# Mutations at a minibinder interface with a But2 domain protein

The binder covered a surface made mostly of loops, with a short stretch of strand at one edge, on a ubiquitin 3 binding protein But2 C-terminal domain-containing protein from Sordariomycetes. All structures and effects described here were computed, and none was confirmed by experiment.

Target sequence: MAISSCSIEYKTTKMQLVTLLAFALPALAAPGVEQFRRPGASATQLNCPTNAVQEDGLLGDNYVKPALLLPFAASQPDRTFKPTTWATVTPNDRCTIFNLELPAEQTIGKNCSLVFDFPACDTSRYRFQGPGNFLFQPYAIGSGAVAGNTTYNNQPQKLGNLPDRQLLPGNSYVINTGSCEIPAGTPGQVTFAGSLCSPDSSLTFRQDDQQCPLGFFVLLSDA

Starting 63-residue minibinder: MRREYELTELGKVQFSSPKNLKYFEEFTSQANNPDLTELERKKYRQAVDAWIKHGWVKIIGEE

Backbone model:
């Protein structure tokens, strides 16, 4: 997919018109009915950023969104925060835990792809400052945040390491992909969880599966 | 308190890869490690408790 109309605008806010031109594909240039105006052009020309598992930039019919977003802060290591729909990350301090509850029966024969969707088109859904270096820290399978209890100090036991990633508005990222690794016969749901942190960037965003999706999702696909 | 753990038949599937088996061995060992703080042991034990809940791990002894 070519660069979407929601490109990152760190230097110029006037690129909205240029991003419309960047999507002058034949399908987007359907018989020039120019009488329809585009005063809210971003809303009517949403081309969501894509990745290898989201070729149209959308979630499809078979995905899991977080059941819980829970902040913690290194500067307040025993403080419990309330659940939120707005993830928050600040440099070396605030992180957000995302709990994804995978129904075990739905994972049979599937690959699981953890994605981070970061469209730029609707800036009311996020605030972003900094170079965009983030770390997603996975927790042990089955573990996640517990509302009213989890803090920086008692966060779940960490599992392995994922390398730091640059995450910038206007892009969609595959964070990890592979077999779901839940054996047939496992009852109920299995929690997959991790935290999003940064050494150098501030990010607040609304986890949102509407329009161009924004945030973390697990996509289930045939293996 | 020290607990001994064993994989169930379902857990043998869950932890069948060398990587996942190392996690099982590490977590069950660290949950009993006297050199860790109480909080550190508790985090490992909570993870193993989740595996027990999923039917992957069972307790076969306590001290």
């Amino acid at each position: 997919m070519a660069i979407s109309s929601c490109s990152i605008e760190y230097k110029t806010t006037k690129m909205q018109l240029v991003t419309l031109l960047a999507f002058a594909l034949p399908a987007l240039a359907a018989p020039g009915v120019e009488q329809f105006r585009r005063p809210g052009a971003s809303a009517t020309q949403l081309n969501c950023p894509t990745n290898a598992v989201q070729e149209d930039g959308l979630l499809g019919d078979n995905y899991v969104k977080p059941a819980l977003l829970l902040p913690f802060a290194a500067s307040q290591p025993d403080r419990t925060f309330k659940p939120t729909t707005w993830a928050t990350v600040t440099p070396n301090d605030r992180c957000t835990i995302f709990n994804l509850e995978l129904p075990a029966e739905q994972t049979i024969g599937k690959n699981c792809s953890l994605v981070f969707d970061f469209p730029a088109c609707d800036t009311s859904r996020y605030r972003f400052q900094g170079p965009g270096n983030f770390l997603f820290q996975p927790y042990a399978i089955g573990s996640g945040a517990v509302a009213g209890n989890t803090t920086y100090n008692n966060q779940p036991q960490k599992l392995g390491n994922l390398p730091d990633r640059q995450l910038l508005p206007g892009n969609s990222y595959v964070i990890n992909t592979g077999s779901c690794e839940i054996p047939a016969g496992t009852p109920g749901q299995v929690t997959f969880a991790g935290s999003l942190c940064s050494p150098d960037s501030s990010l607040t965003f609304r986890q949102d599966d509407q329009q161009c999706p924004l945030g973390f999702f697990v996509l289930l696909s045939d293996a | 308190m020290r607990r001994e753990y064993e994989l169930t038949e379902l857990g043998k599937v869950q932890f069948s890869s060398p990587k996942n088996l190392k996690y099982f061995e590490e977590f069950t060992s660290q949950a009993n490690n006297p050199d860790l703080t109480e909080l550190e042991r508790k985090k490992y034990r909570q993870a193993v408790d989740a595996w027990i809940k999923h039917g992957w791990v069972k307790i076969i002894g306590e001290e």

Each mutant was built on, and compared with, the current lead, initially the starting design. Mutations always refer to the binder.

## The Asn153–Leu159 loop and Glu181

The net result of Y23H, L39E and Y44H was much poorer predicted binding. In helix 2, His23 kept the tyrosine's contact with target Leu159. In helix 3, Glu39 only grazed target Asn153 and Asn154, where leucine had packed, and His44 lost the tyrosine's hydrogen bond to target Gln157. Binder Lys43 also lost contacts, suggesting a general loosening along this loop.

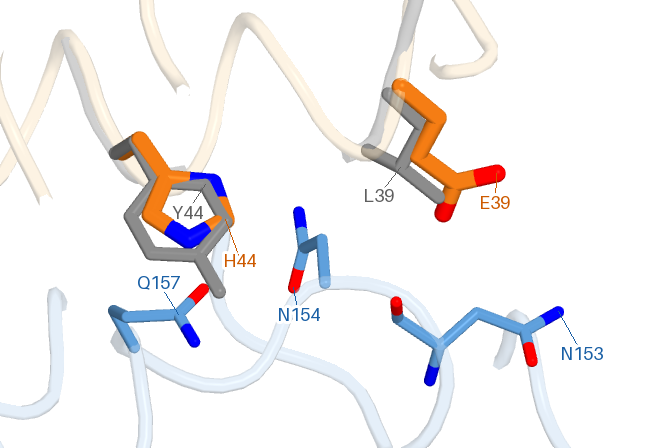
L39E and Y44H near target Asn153, Asn154 and Gln157, with old side chains gray, new ones orange and target residues blue. Each close-up shows one of several predicted models, with close polar atoms joined by dashes; only those that persist from model to model count as bonds in the text.

For Q14E, N20R and K43I, predicted affinity fell sharply. Arg20 in helix 2 replaced a hydrogen bond to target Glu181 with a salt bridge, but Glu14 in helix 1 lost the bond to that residue's backbone. Ile43 in helix 3, lacking a polar tip, gave up the lysine's bonds to the backbone of target Asn153 and Gln155. These losses may have outweighed the new charge pair.

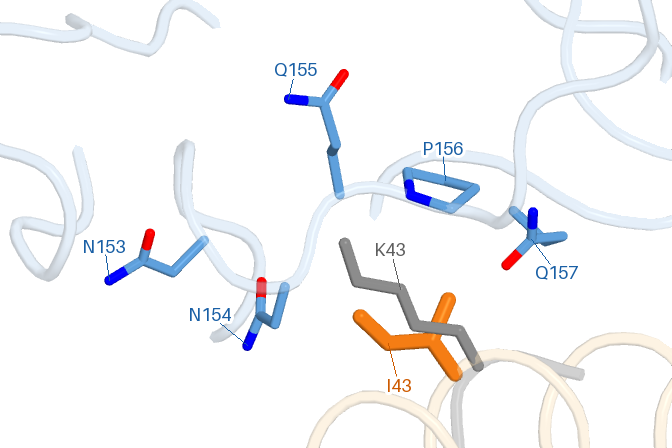
K43I beside target residues Asn153 to Gln157.

## The edge around Val190

All told, the H54N mutant was predicted to bind more strongly, and it became the current lead. His54 in helix 3 had rested against target Val190, whereas the smaller asparagine only brushed Gly142, Thr186, Pro187, Gln189 and Val190. Less bulk may suit this edge, although the contacts did not explain the gain.

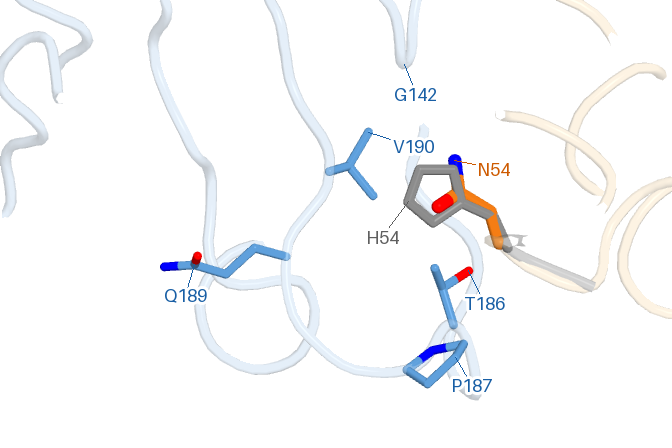
H54N among target Gly142, Thr186, Pro187, Gln189 and Val190.

## The Pro183 and Gln157 patches

Mutant L10H, L39I, K43R behaved as a severely compromised binder in the model and could not be placed reliably on the target. Leu10 in helix 1 had covered target Pro183, Gly185 and Thr186, while Leu39 and Lys43 had held the loop around Asn154. A polar ring, a β-branched side chain or a broader cationic group could each have fitted poorly.

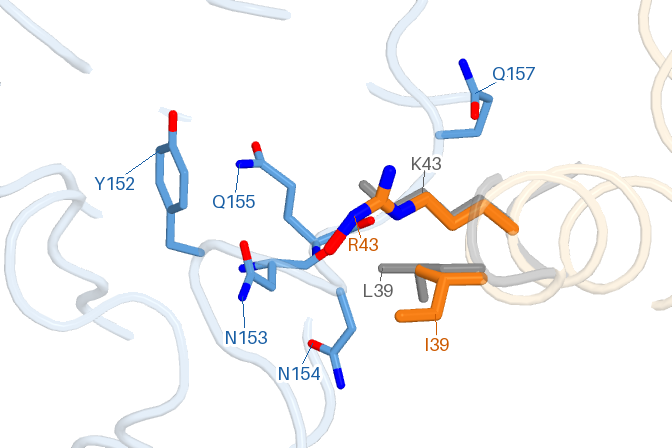
K43R and L39I beside target Tyr152, Asn153, Asn154, Gln155 and Gln157.

The outcome of Y23G, F27E and Y44K was far weaker predicted binding, with no dependable bound structure. Tyr23 and Phe27 in helix 2, together with Tyr44, had presented aromatic rings to the target's Ala140, Gln157 and Leu159. Replacing them with glycine and charged residues presumably removed much of that nonpolar cover.

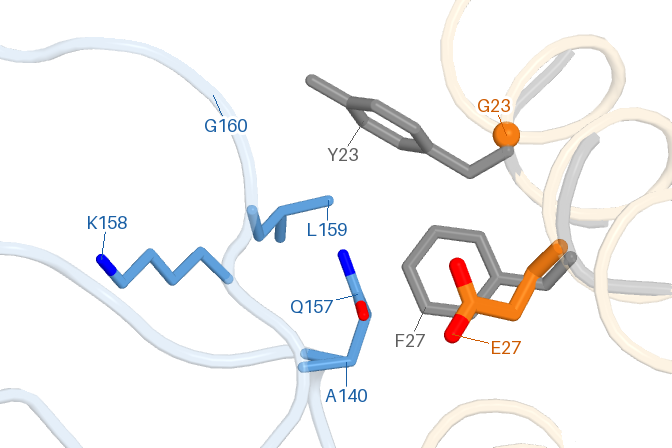
F27E and Y23G, overlaid on the earlier design's pose, near target Ala140 and Gln157 to Gly160.

With Q14S, N20Q and A47K, expected affinity dropped steeply and the binder's position became uncertain. Gln14 and Asn20 had both hydrogen-bonded to target Glu181, and both mutations changed their reach. Ala47 in helix 3 had lain just within range of target Ala140 and Ser143, where lysine may have lacked room.

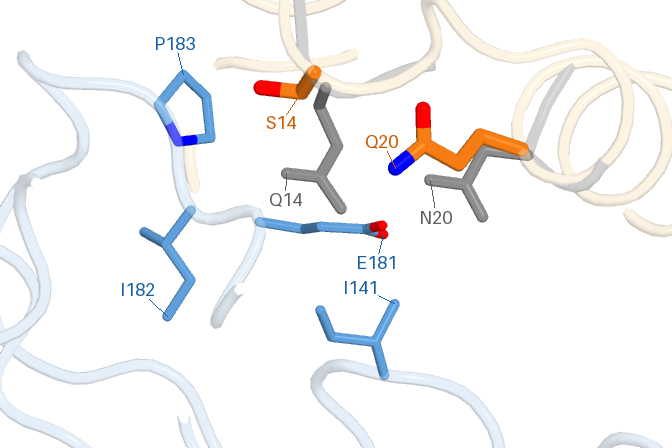
Q14S and N20Q, overlaid on the earlier design's pose, near target Ile141 and Glu181 to Pro183.

Overall, the V13K, Q14F, G61A mutant bound more strongly in the prediction and became the current lead. In helix 1, Lys13 kept the valine's contact with target Pro183. Phe14 gave up the backbone hydrogen bond to Glu181 but spanned target Ile141 and Pro183, while binder Trp51 ceased packing against Ile141. Ala61, in strand 2, made no consistent target contact. Hydrophobic packing at position 14 was a plausible contributor, but no mutant isolated the source of the gain.

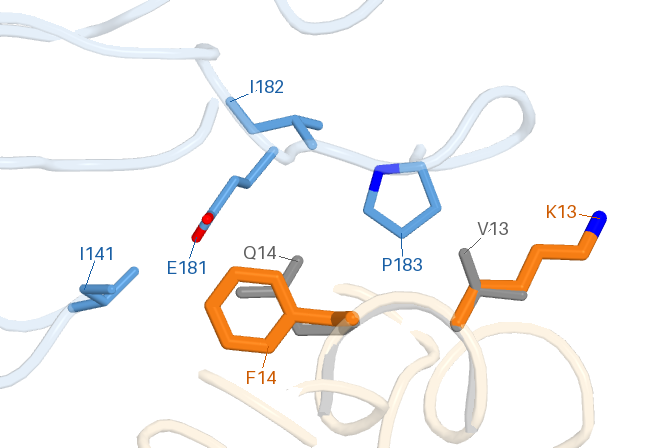
Q14F and V13K beside target Ile141, Glu181, Ile182 and Pro183.

Mutant K13N, F14L, K53R was modelled as roughly equivalent to the current lead and was not retained. Asn13 still met target Pro183, so the lysine's charge appeared dispensable. Leu14 lay against target Glu181 and Pro183, leaving Ile141 to binder Trp51. Arg53 in helix 3 lost the lysine's marginal contact with target Pro187.

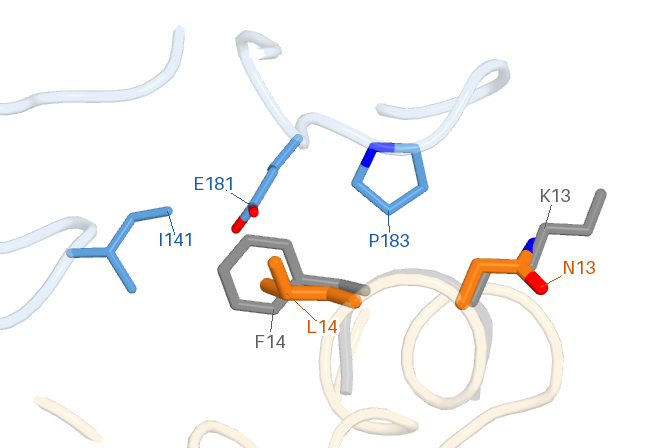
F14L and K13N near target Ile141, Glu181 and Pro183.

## Helix 3 and the following loop

The net effect of N20H, Y44M and A47L was much poorer computed binding. His20 lost the hydrogen bond to target Glu181, while Met44 preserved contact with target Gln157. The larger Leu47 pressed against target Ala140 and Gln157, and binder Phe27 lost Ala140. Lys43 also lost its bond to target Asn153. Added bulk at position 47 may have displaced these neighbors.

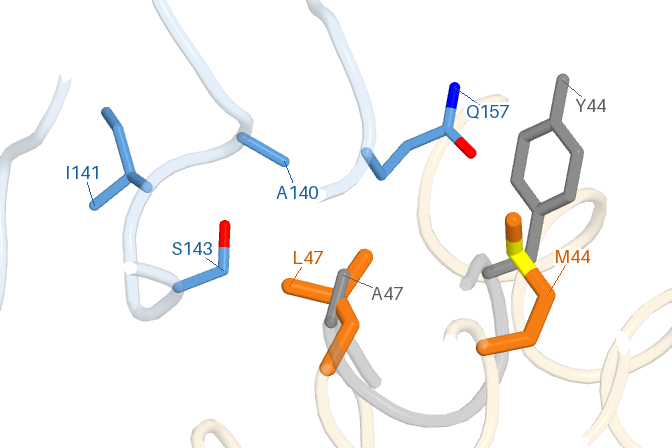
A47L and Y44M near target Ala140, Ile141, Ser143 and Gln157.

For K43E, K53R and W56I, predicted affinity fell heavily, and no trustworthy complex emerged. Trp56, in the loop after helix 3, had contacted target Ile141, Pro183, Thr186 and Val190 and hydrogen-bonded to Thr186. Isoleucine offers neither that breadth nor a donor, and glutamate could not donate the backbone bonds of Lys43. K53R had appeared in a neutral mutant, making it the least likely cause.

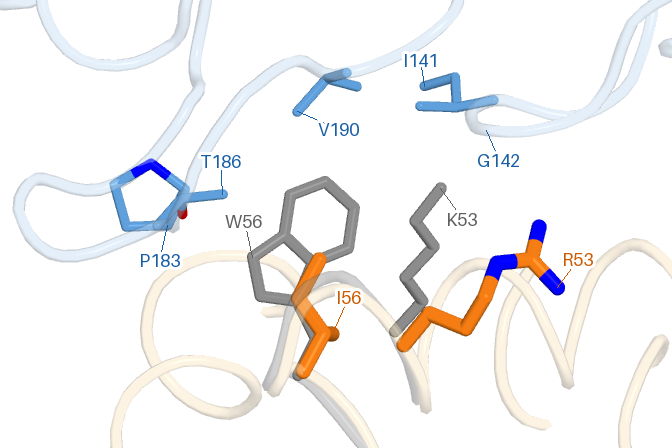
W56I and K53R, overlaid on the earlier design's pose, near target Ile141, Gly142, Pro183, Thr186 and Val190.

## The Pro183–Thr186 loop, Lys43 and their surroundings

Taken alone, L10Q was predicted to bind far more weakly. Glutamine formed a hydrogen bond to the backbone of target Ala184 but lost the leucine's packing against Pro183, Gly185 and Thr186. This loop apparently favored nonpolar cover over an extra polar bond.

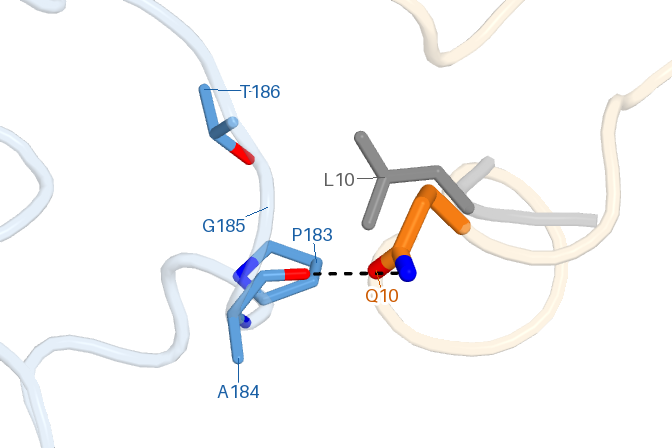
L10Q beside target Pro183, Ala184, Gly185 and Thr186.

Mutant K13E, K43Q, A47G behaved as a weaker binder in the model. Glu13 still met target Pro183, and Gly47, like alanine, only skirted Ala140 and Ser143. Gln43 kept both backbone hydrogen bonds but lost contact with target Asn154, while binder Leu10 slipped from Pro183 and Thr186. The retained bonds may explain why this loss was milder than in the other mutants involving position 43.

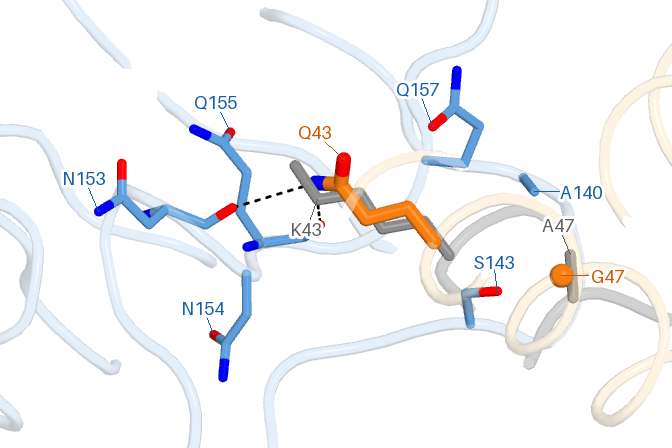
K43Q and A47G near target Ala140, Ser143, Asn153, Asn154, Gln155 and Gln157.

The result of L36K, K42A and I52V was essentially unchanged predicted binding, and the current lead stayed. Position 36, in a loop, and positions 42 and 52, in helix 3, had no persistent target contact before or after. Binder Gln46 gained a bond to the backbone of target Gly144 as Lys43 lost its bond to Gln155, possibly an even exchange.

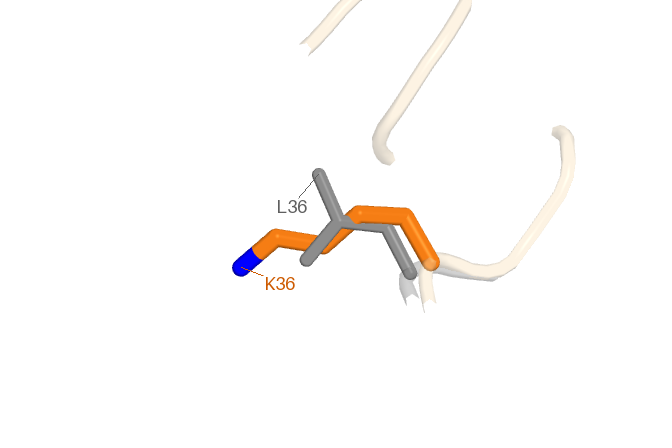
L36K, with no target residue near enough to be shown.

With K43N, A47D and N54Q, expected affinity declined sharply, and the model found no reliable docking. Asn43 may have been too short to reach the target backbone as lysine had, and Asp47 would have brought a charge close to target Ala140. Gln54 lengthened a side chain that had only skimmed target Thr186, Pro187, Gln189 and Val190. These effects could not be separated.

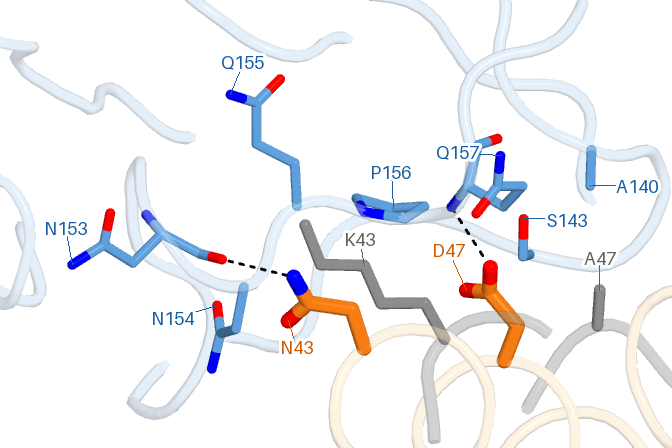
K43N and A47D near target Ala140, Ser143 and Asn153 to Gln157.

On balance, L10V was predicted to bind about as well as the current lead and was not adopted. Valine lost target Thr186 but still covered Pro183 and Gly185. Set beside L10Q, this suggested that nonpolar character mattered more here than length.

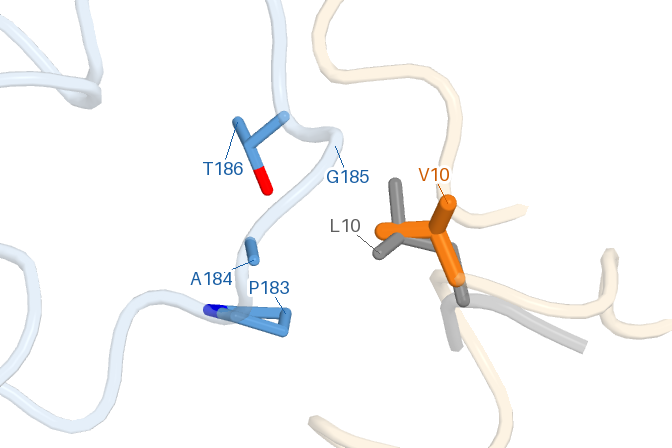
L10V beside target Pro183, Ala184, Gly185 and Thr186.

Mutant F14L behaved as the current lead's equal in the model and was not kept. Leucine retained target Pro183 but lost Ile141, against which binder Trp51 packed again, while binder Trp56 lost Pro183. An aromatic ring at position 14 thus seemed unnecessary, perhaps because Trp51 compensated.

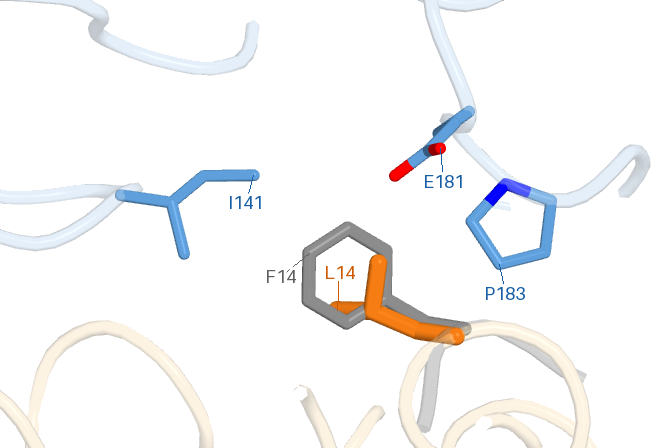
F14L near target Ile141, Glu181 and Pro183.

## The final interface

The best design carried H54N, V13K, Q14F and G61A. It was predicted to bind far better than the starting design, with a confidently modelled interface.

Final sequence: MRREYELTELGKKFFSSPKNLKYFEEFTSQANNPDLTELERKKYRQAVDAWIKNGWVKIIAEE

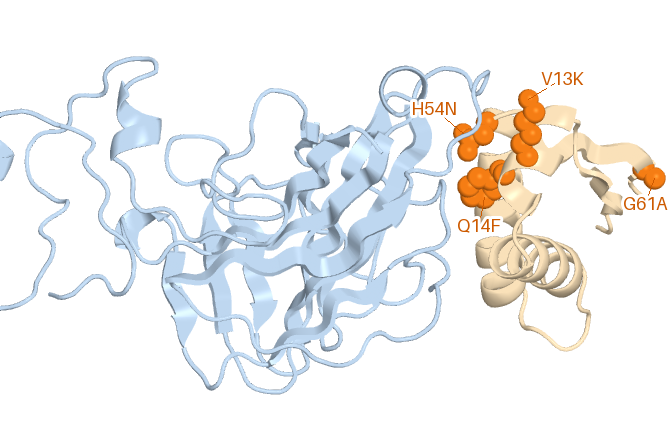
The final complex, with the target pale blue, the binder pale orange and side chains differing from the start as orange spheres.

The predictions favored nonpolar cover over the target's Ile141 and Pro183–Thr186 loop: leucine or valine at binder position 10, phenylalanine or leucine at 14, and the broad, hydrogen-bonding Trp56. Asparagine was preferred to histidine at 54, while positions 13 and 53 appeared tolerant.

Along the target's Asn153–Leu159 loop, they favored keeping aromatic Tyr23, Phe27 and Tyr44, nonpolar Leu39, and a long donor at 43, with lysine faring best. Asn20 supplied a hydrogen bond to target Glu181, and Trp51 one to the backbone of target Ile141.

The clearest thing to avoid was trading the packing at position 10 for a polar contact. Every mutant that replaced Asn20, Lys43 or Ala47, or removed an aromatic ring at 23, 27, 44 or 56, was also predicted to bind worse. Those positions were only changed in combination, however, so their individual importance remained an inference.